The target was peptidoglycan-recognition protein 1 from Holotrichia diomphalia.

Target sequence: TRSGPDLCPTIISKRDWGGNAALRVGYTSKPLERVVIHHTVTPECANEARCSSRMVSMQNYHMDELGYDDISYNFVIGGDGRVYEGVGWHKKGSHSPGWDSQSIGIAFIGDFTNKLPSREMLDAAKDLIVCAIELGELTRGYKLLGARNVKATKSPGDKLYREIQNWEGFTRRP

Starting minibinder sequence: MSRELRRQQWKTLQELSMLIHKAKYGEYSDEKLEKRSKEILKLIEKYMPELAKKYKKKYPGGNFKDFLEFMGERILDIDQKFRLGQ

The predicted pose of the binder on its target:
Amino acid sequence: TRSGPDLCPTIISKRDWGGNAALRVGYTSKPLERVVIHHTVTPECANEARCSSRMVSMQNYHMDELGYDDISYNFVIGGDGRVYEGVGWHKKGSHSPGWDSQSIGIAFIGDFTNKLPSREMLDAAKDLIVCAIELGELTRGYKLLGARNVKATKSPGDKLYREIQNWEGFTRRP
Amino acid sequence: MSRELRRQQWKTLQELSMLIHKAKYGEYSDEKLEKRSKEILKLIEKYMPELAKKYKKKYPGGNFKDFLEFMGERILDIDQKFRLGQ
């Protein structure tokens, strides 16, 4: 039997970082089989207040300027090492056309082309993936991909992409 | 630039990004690649006319393979430009 949510990292809720409600919600059927790693290519943040502000700005940009129903990612990793709830569990993101209903989208705040996220950020993402398995949100045999493996993009940046190739479940084939 | 125009440009780029990926990995037939390329080129002509002009200058009378080659060389830079949000 799986352990309960006390094995999960703290996740800063949409309400707690000041997010707006989604315009519409699409749901997914758990367990999902894929994790897609992105970077945001936005300024980094080093504490909860700054990262919350980044989350609000990102949600506003996605909804107001790009026309999405909510922030595009399921979860976002801040430079403070905290996990921020995007659309959250069970809900369809807008991060990878054709794959949104079959994956959990996790984005790292920053540009990780020429540098790695901190160890705290990397550990938070790994802990979140373990949490997803424990909660039954993600299959134990999941596929881990970078955004570049499912569409023509530089995301999640060259350095982060090289790092995730060493992660459990990594594959280039979605 | 209007919000509606930016939204249409972003949507077009996501469709183009997926098409280029499908072409790279052989996931679509040539017939489907040609159909989708024509559809996406029309969107690029409408929403990104400068990009369309550059394509047509380089490949006068080009086919869908020329389109995919042209856009494949450029899509990563364009995608990164659109990901900046601050």
């Amino acid at each position: 039997t799986r352990s309960g949510p006390d094995l999960c990292p703290t996740i800063i809720s949409k309400r707690d970082w000041g997010g707006n409600a989604a315009l519409r919600v699409g749901y997914t059927s758990k367990p999902l089989e894929r994790v897609v790693i992105h970077h945001t290519v936005t300024p980094e943040c080093a504490n909860e207040a700054r990262c919350s502000s980044r989350m609000v700005s990102m949600q506003n940009y996605h909804m107001d300027e790009l026309g999405y129903d909510d922030i595009s990612y399921n979860f976002v990793i801040g430079g403070d090492g905290r996990v921020y709830e995007g659309v959250g569990w069970h809900k369809k993101g807008s991060h990878s056309p054709g794959w949104d209903s079959q994956s959990i989208g996790i984005a790292f705040i920053g540009d990780f082309t020429n540098k790695l996220p901190s160890r705290e950020m990397l550990d938070a993402a790994k802990d979140l993936i373990v949490c997803a398995i424990e909660l039954g949100e993600l299959t134990r045999g999941y596929k881990l991909l970078g955004a570049r493996n499912v569409k023509a993009t530089k995301s999640p940046g060259d350095k982060l992409y090289r790092e995730i190739q060493n992660w459990e479940g990594f594959t280039r084939r979605p | 630039m209007s919000r509606e125009l930016r939204r249409q440009q972003w949507k077009t780029l996501q469709e183009l990004s997926m098409l280029i990926h499908k072409a790279k990995y052989g996931e679509y037939s040539d017939e489907k690649l040609e159909k989708r390329s024509k559809e996406i080129l029309k969107l690029i002509e409408k929403y990104m006319p400068e990009l369309a002009k550059k394509y047509k200058k380089k490949y006068p009378g080009g086919n869908f393979k020329d389109f995919l080659e042209f856009m494949g060389e450029r899509i990563l830079d364009i995608d990164q430009k659109f990901r900046l949000g601050q």

All structures were computer models, and every effect on binding was predicted from them rather than measured.

## Trial 1: positions 10 and 84

According to the prediction, Trp10 to Ile with Leu84 to Trp made the binder worse at holding the target. In the starting design, Trp10 in helix 1 lay against target Leu66 and Tyr68 and hydrogen-bonded to Tyr68, while Leu84 in helix 4 touched target Val41. Ile lacks the broad ring and its hydrogen-bond donor, which may have mattered, but the variant could not be placed reliably and neither mutation was isolated.

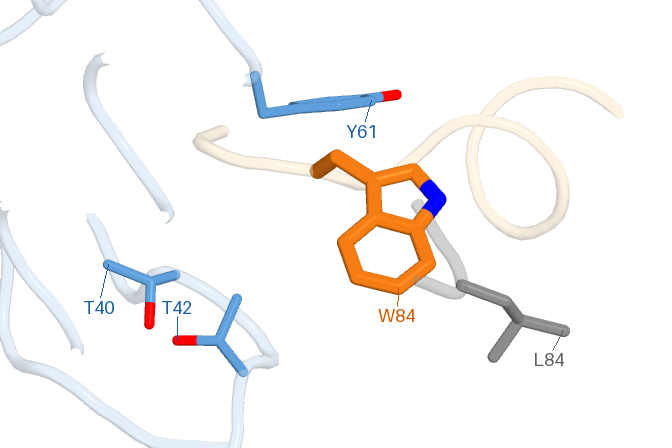
Leu84 to Trp near target Thr40, Thr42 and Tyr61 (blue), with the old binder laid onto the new pose, the old side chain gray and the new one orange. Throughout, dashed lines are the polar contacts of just the one model drawn; a bond that most other predictions lack is treated as absent in the text.

## Trial 2: positions 10 and 17

With Trp10 to Ala and Ser17 to Asn, predicted binding deteriorated relative to the running best, still the starting design. Ala removed the ring that had met target Leu66 and Tyr68, and Asn enlarged a helix 1 residue that had hydrogen-bonded to the backbone of target Ala152. Either could have hurt, and the model was too uncertain to show new contacts.

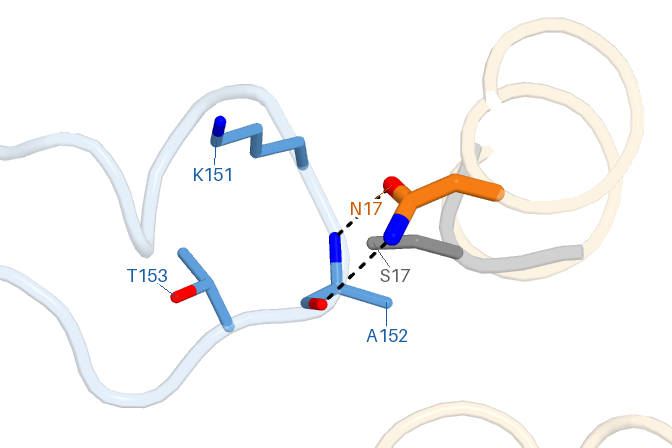
Ser17 to Asn beside target Lys151, Ala152 and Thr153.

## Trial 3: positions 3 and 7

After Arg3 to Lys and Arg7 to Asp, the complex was expected to form less readily. Early in helix 1, Arg3 had made a salt bridge with target Glu65, and Arg7 had hydrogen-bonded to the backbone of target Met63 and Asp64. No dependable pose emerged, though an Asp so near these acidic target residues was plausibly repelled.

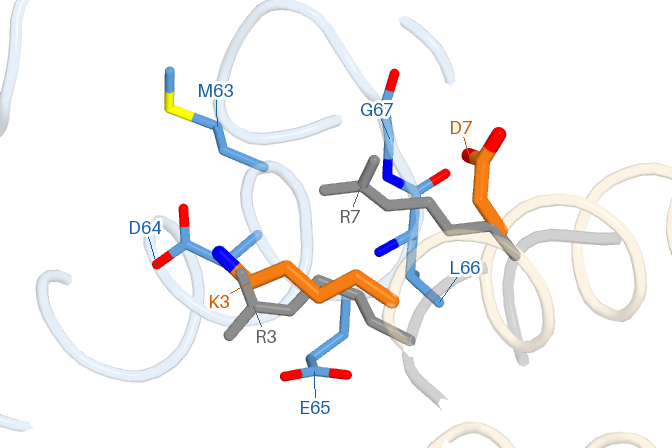
Arg3 to Lys and Arg7 to Asp along target Met63 through Gly67.

## Trial 4: position 79

The Asp79 to Ser variant was a weaker predicted binder than the running best. Asp79, in helix 4, had hydrogen-bonded to target Thr153. The shorter, uncharged Ser may have been unable to keep that bond, although the variant's placement was too doubtful to confirm this.

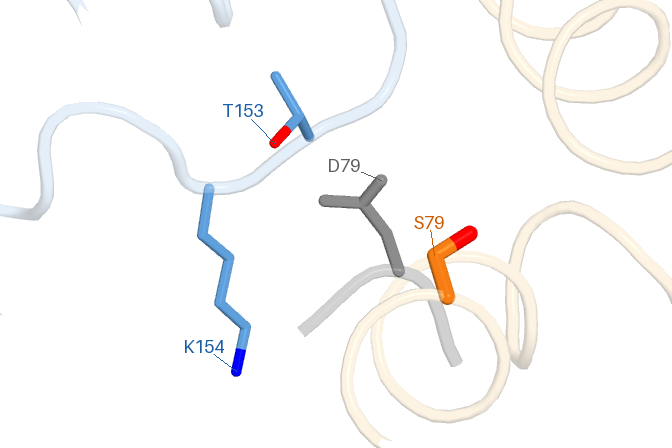
Asp79 to Ser beside target Thr153 and Lys154.

## Trial 5: positions 7 and 83

The computed effect of Arg7 to Lys with Arg83 to Glu was slightly favorable, and this variant became the running best. Lys7 kept the packing against target Leu66 and Gly67 without Arg's hydrogen bonds, and binder Ser17 lost its backbone-to-backbone bond with target Ala152. In helix 4, Arg83 had sat near the likewise positive target Lys151, whereas Glu83 only grazed target Val41, Tyr61 and Thr153. Relief of that repulsion may have outweighed the losses.

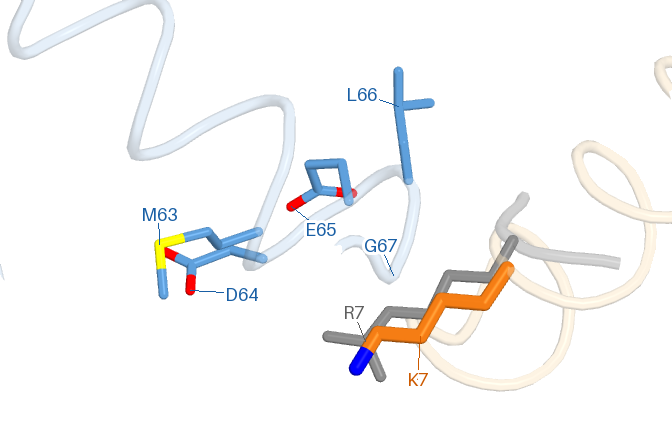
Arg7 to Lys along target Met63 through Gly67.

## Trial 6: positions 17 and 85

The variant with Ser17 to Ile and Gly85 to Trp was built from the new running best and was modelled as by far the weaker binder. Ser17 had hydrogen-bonded to the backbone of target Ala152, while Gly85, in the binder's tail, had only brushed target Tyr61. Both mutations added bulk, and the variant found no trustworthy position on the target.

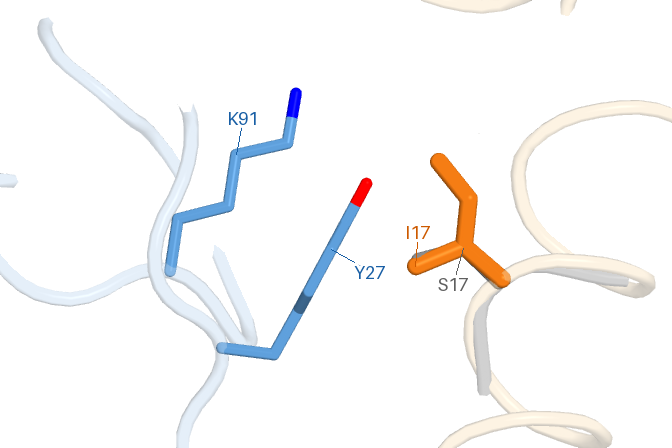
Ser17 to Ile with target Tyr27 and Lys91, the old binder laid onto the new pose.

## Trial 7: position 17

By the prediction, Ser17 to Ile alone made the binder far worse at holding the target, so a large loss did not require Trp85. The pose was again uncertain. Ile has no hydroxyl to offer the backbone of target Ala152, and its branched side chain was probably too large for so close an approach.

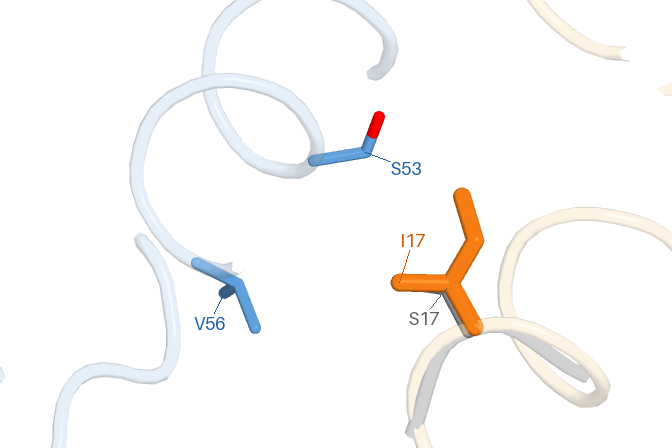
Ser17 to Ile with target Ser53 and Val56, the old binder superimposed on the new pose.

## Trial 8: positions 21 and 76

With His21 to Tyr and Leu76 to Gln, predicted binding stayed about the same, and neither was kept. In helix 1, Tyr21 reproduced His's packing against target Asn149, Val150 and Lys151 and its bond to the Asn149 backbone. In helix 4, Gln76 traded contact with target Ala152 for a hydrogen bond to the backbone of target Thr153, while binder Gln80 lost its bond to target Lys154. These exchanges may have balanced out.

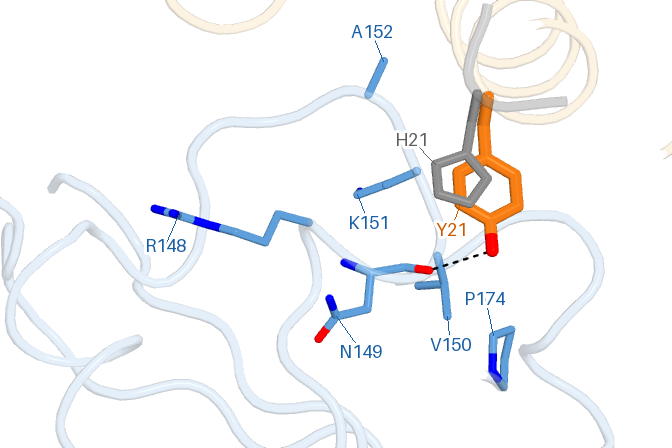
His21 to Tyr beside target Arg148 through Ala152 and Pro174.

## Trial 9: positions 75 and 84

After Ile75 to Tyr and Leu84 to Met, the complex was expected to form about as readily, so the running best stood. In helix 4, Tyr75 rested on target Ala152, which Ile had scarcely reached, and Met84 met target Val41 as Leu had. Possibly offsetting the gain, binder Leu76 lost contact with Ala152 and binder Asp77 lost its salt bridge to target Lys154.

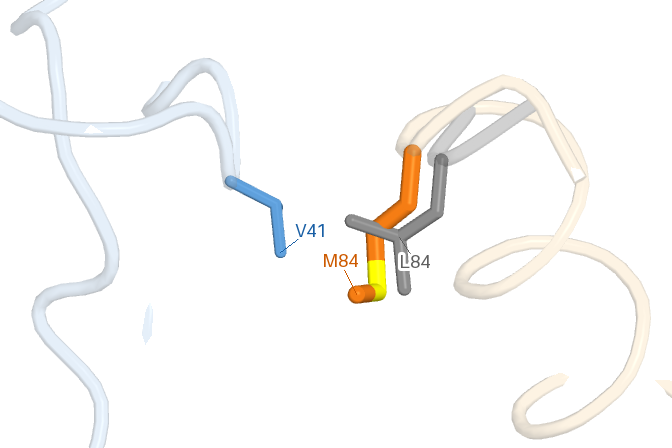
Leu84 to Met beside target Val41.

## Trial 10: positions 77 and 83

The variant with Asp77 to Phe and Glu83 to Leu was much like the running best in predicted binding and was set aside. Phe77 gave up the salt bridge to target Lys154 and found no lasting partner. Leu83 settled against target Val41, a nonpolar pairing that may have compensated, along with backbone hydrogen bonds gained by binder Lys7 and Ser17.

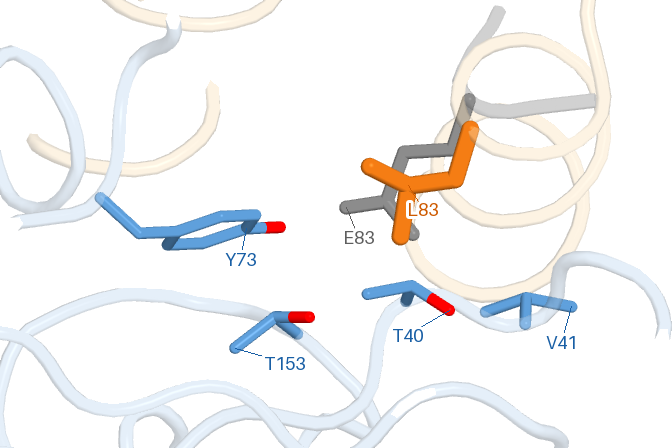
Glu83 to Leu among target Thr40, Val41, Tyr73 and Thr153.

## Trial 11: positions 76 and 84

The computed effect of Leu76 to Asn with Leu84 to Val was roughly neutral, leaving the running best in place. Asn76 hydrogen-bonded to the backbone of target Lys154 but no longer covered target Ala152 and Thr153. Val84 touched target Thr42 as well as Val41. Binder Asp77 and Gln80 lost their polar links to Lys154, so gains and losses seemed to cancel.

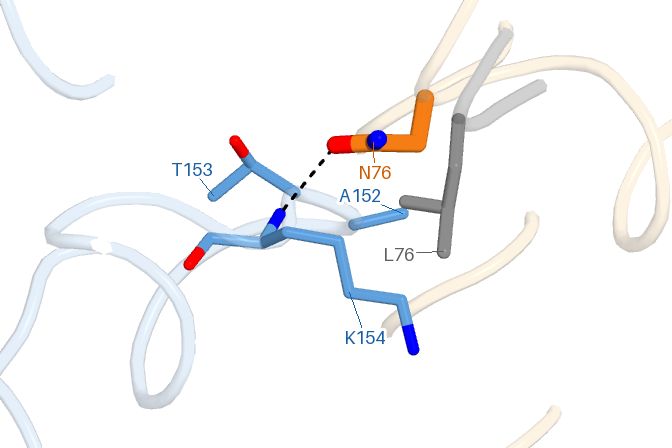
Leu76 to Asn beside target Ala152, Thr153 and Lys154.

## Trial 12: positions 17 and 84

Built from the running best, the variant with Ser17 to Ala and Leu84 to Met was predicted to be much the stronger binder and replaced it. Ala17 nestled against target Ala152 instead of hydrogen-bonding to it. Met84 stayed on target Val41, and binder Gln80 shifted there from target Lys154. These modest changes did not explain the size of the gain.

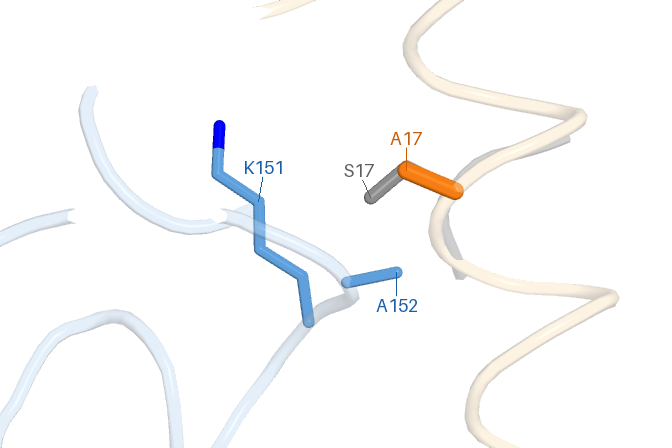
Ser17 to Ala beside target Lys151 and Ala152.

## Trial 13: positions 21 and 76

According to the prediction, His21 to Phe with Leu76 to Glu made the binder worse at holding the target. Both residues kept their packing partners, Phe21 on target Asn149 through Lys151 and Glu76 on target Ala152 through Lys154, though binder Arg3, Arg6 and Lys7 each lost some packing. Partly burying a charge in Leu's place may have been costly, but Phe could not be ruled out.

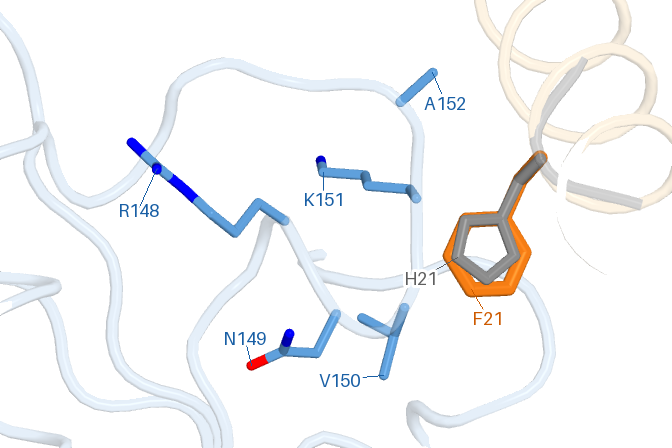
His21 to Phe beside target Arg148 through Ala152.

## Trial 14: positions 17 and 84

With Ala17 to Ser and Met84 to Ala, predicted binding improved greatly, giving a new running best. Ser17 regained its hydrogen bond to the backbone of target Ala152, and Ala84 still reached target Val41. This design differed from that of trial 5 only by Leu84 to Ala, so the net gain since then belonged to that mutation, although the contacts did not show why.

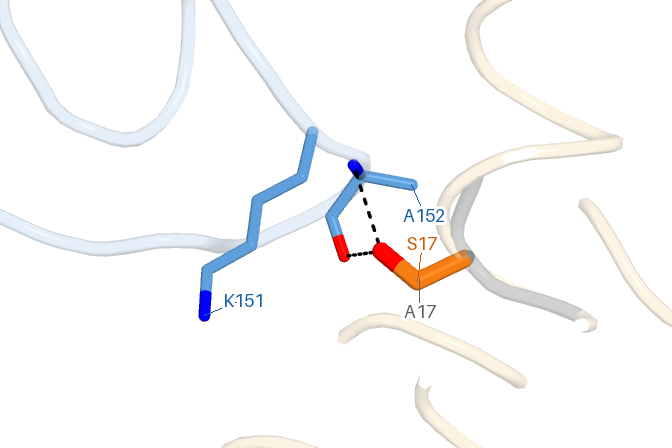
Ala17 to Ser beside target Lys151 and Ala152.

## Trial 15: positions 7 and 10

After Lys7 to Glu and Trp10 to Tyr, the complex was expected to form far less readily. Tyr10 kept Trp's contacts with target Leu66 and Tyr68, and Glu7 still lay against target Leu66 and Gly67, adding a backbone bond to target Glu65. However, binder Arg3 lost its salt bridge with Glu65. Negative charge near this acidic patch was a plausible cause, as in trial 3, though the smaller ring may also have contributed.

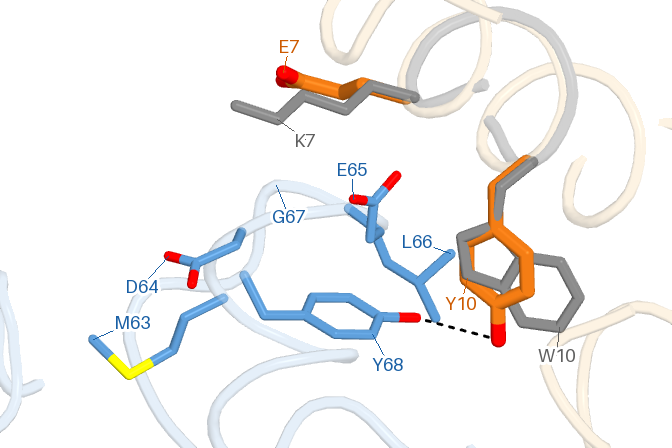
Lys7 to Glu and Trp10 to Tyr along target Met63 through Tyr68.

## Trial 16: position 21

The predicted effect of His21 to Met on binding was favorable, and the mutation was carried forward. Met21 lay against target Val150 and Lys151 but dropped His's contacts with target Asn149. Binder Tyr25 took over the hydrogen bond to the Asn149 backbone, and binder Gln14 gained contact with target Pro97. A flexible side chain in place of a ring may have let helix 1 settle better.

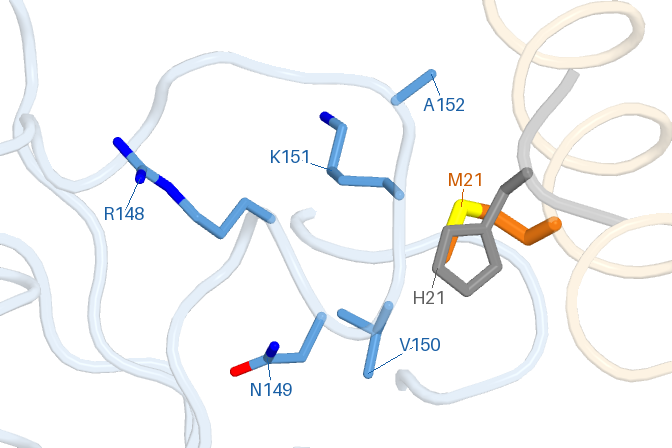
His21 to Met beside target Arg148 through Ala152.

## Trial 17: positions 76 and 79

The variant with Leu76 to Asp and Asp79 to Lys was a far weaker predicted binder than the running best. Asp76 hydrogen-bonded to the backbone of target Thr153 and Lys154 but left target Ala152. Lys79 lost Asp's bond to Thr153 and brought positive charge close to target Lys151. That repulsion was a likely contributor, and the acid at 76 may have added to the loss.

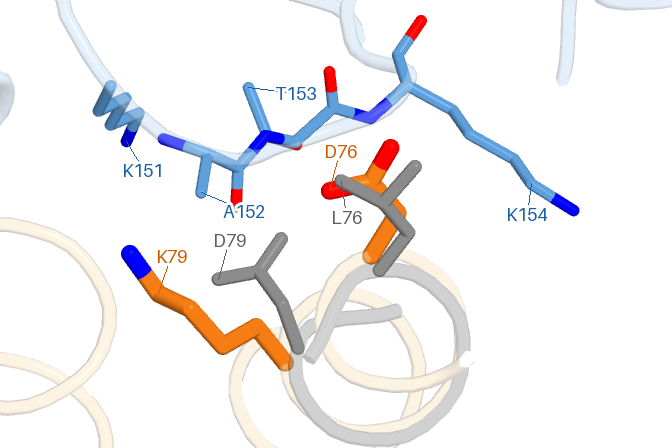
Leu76 to Asp and Asp79 to Lys along target Lys151 through Lys154.

## Trial 18: positions 61 and 84

The variant with Gly61 to Ser and Ala84 to Lys, built from the running best, was modelled as neither clearly stronger nor weaker and was not kept. Binder position 61, in a loop, had no consistent target contact either way. Lys84 touched target Val41 as Ala had, suggesting that a long side chain could also fit there.

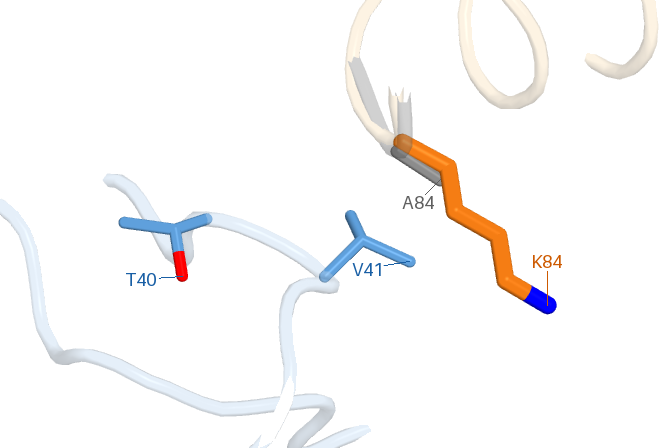
Ala84 to Lys beside target Thr40 and Val41.

## The overall best

The best design came from trial 16 and was predicted to bind far better than the start. It carried Arg7 to Lys, His21 to Met, Arg83 to Glu and Leu84 to Ala.

Final sequence: MSRELRKQQWKTLQELSMLIMKAKYGEYSDEKLEKRSKEILKLIEKYMPELAKKYKKKYPGGNFKDFLEFMGERILDIDQKFEAGQ

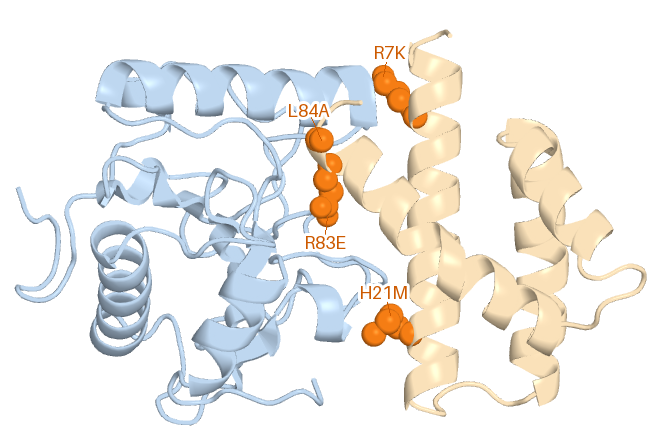
The whole final complex, with the target pale blue, the binder pale orange and the side chains that differ from the start as orange spheres.

## What the predictions favored

Along binder helix 1, the predictions favored positive residues at 3 and 7, near target Asp64 and Glu65, and Trp10 against target Leu66 and Tyr68, although these positions were only changed in pairs of mutations. Position 17 called for a small residue, Ser or Ala, against target Ala152. At 21, flexible, nonpolar Met was preferred to His against target Val150 and Lys151.

Along binder helix 4, they favored Asp79 as a hydrogen-bond partner for target Thr153. Glu or Leu served at 83, and Leu or a neutral amide at 76. Beside target Val41, Ala84 outranked Leu, though Lys also appeared to be tolerated.

The predictions argued most directly against Ile at binder position 17 and against giving up Asp79. With less certainty, since the mutations came in pairs, they also argued against acids at 7 or 76, smaller replacements for Trp10, and positive charge close to target Lys151.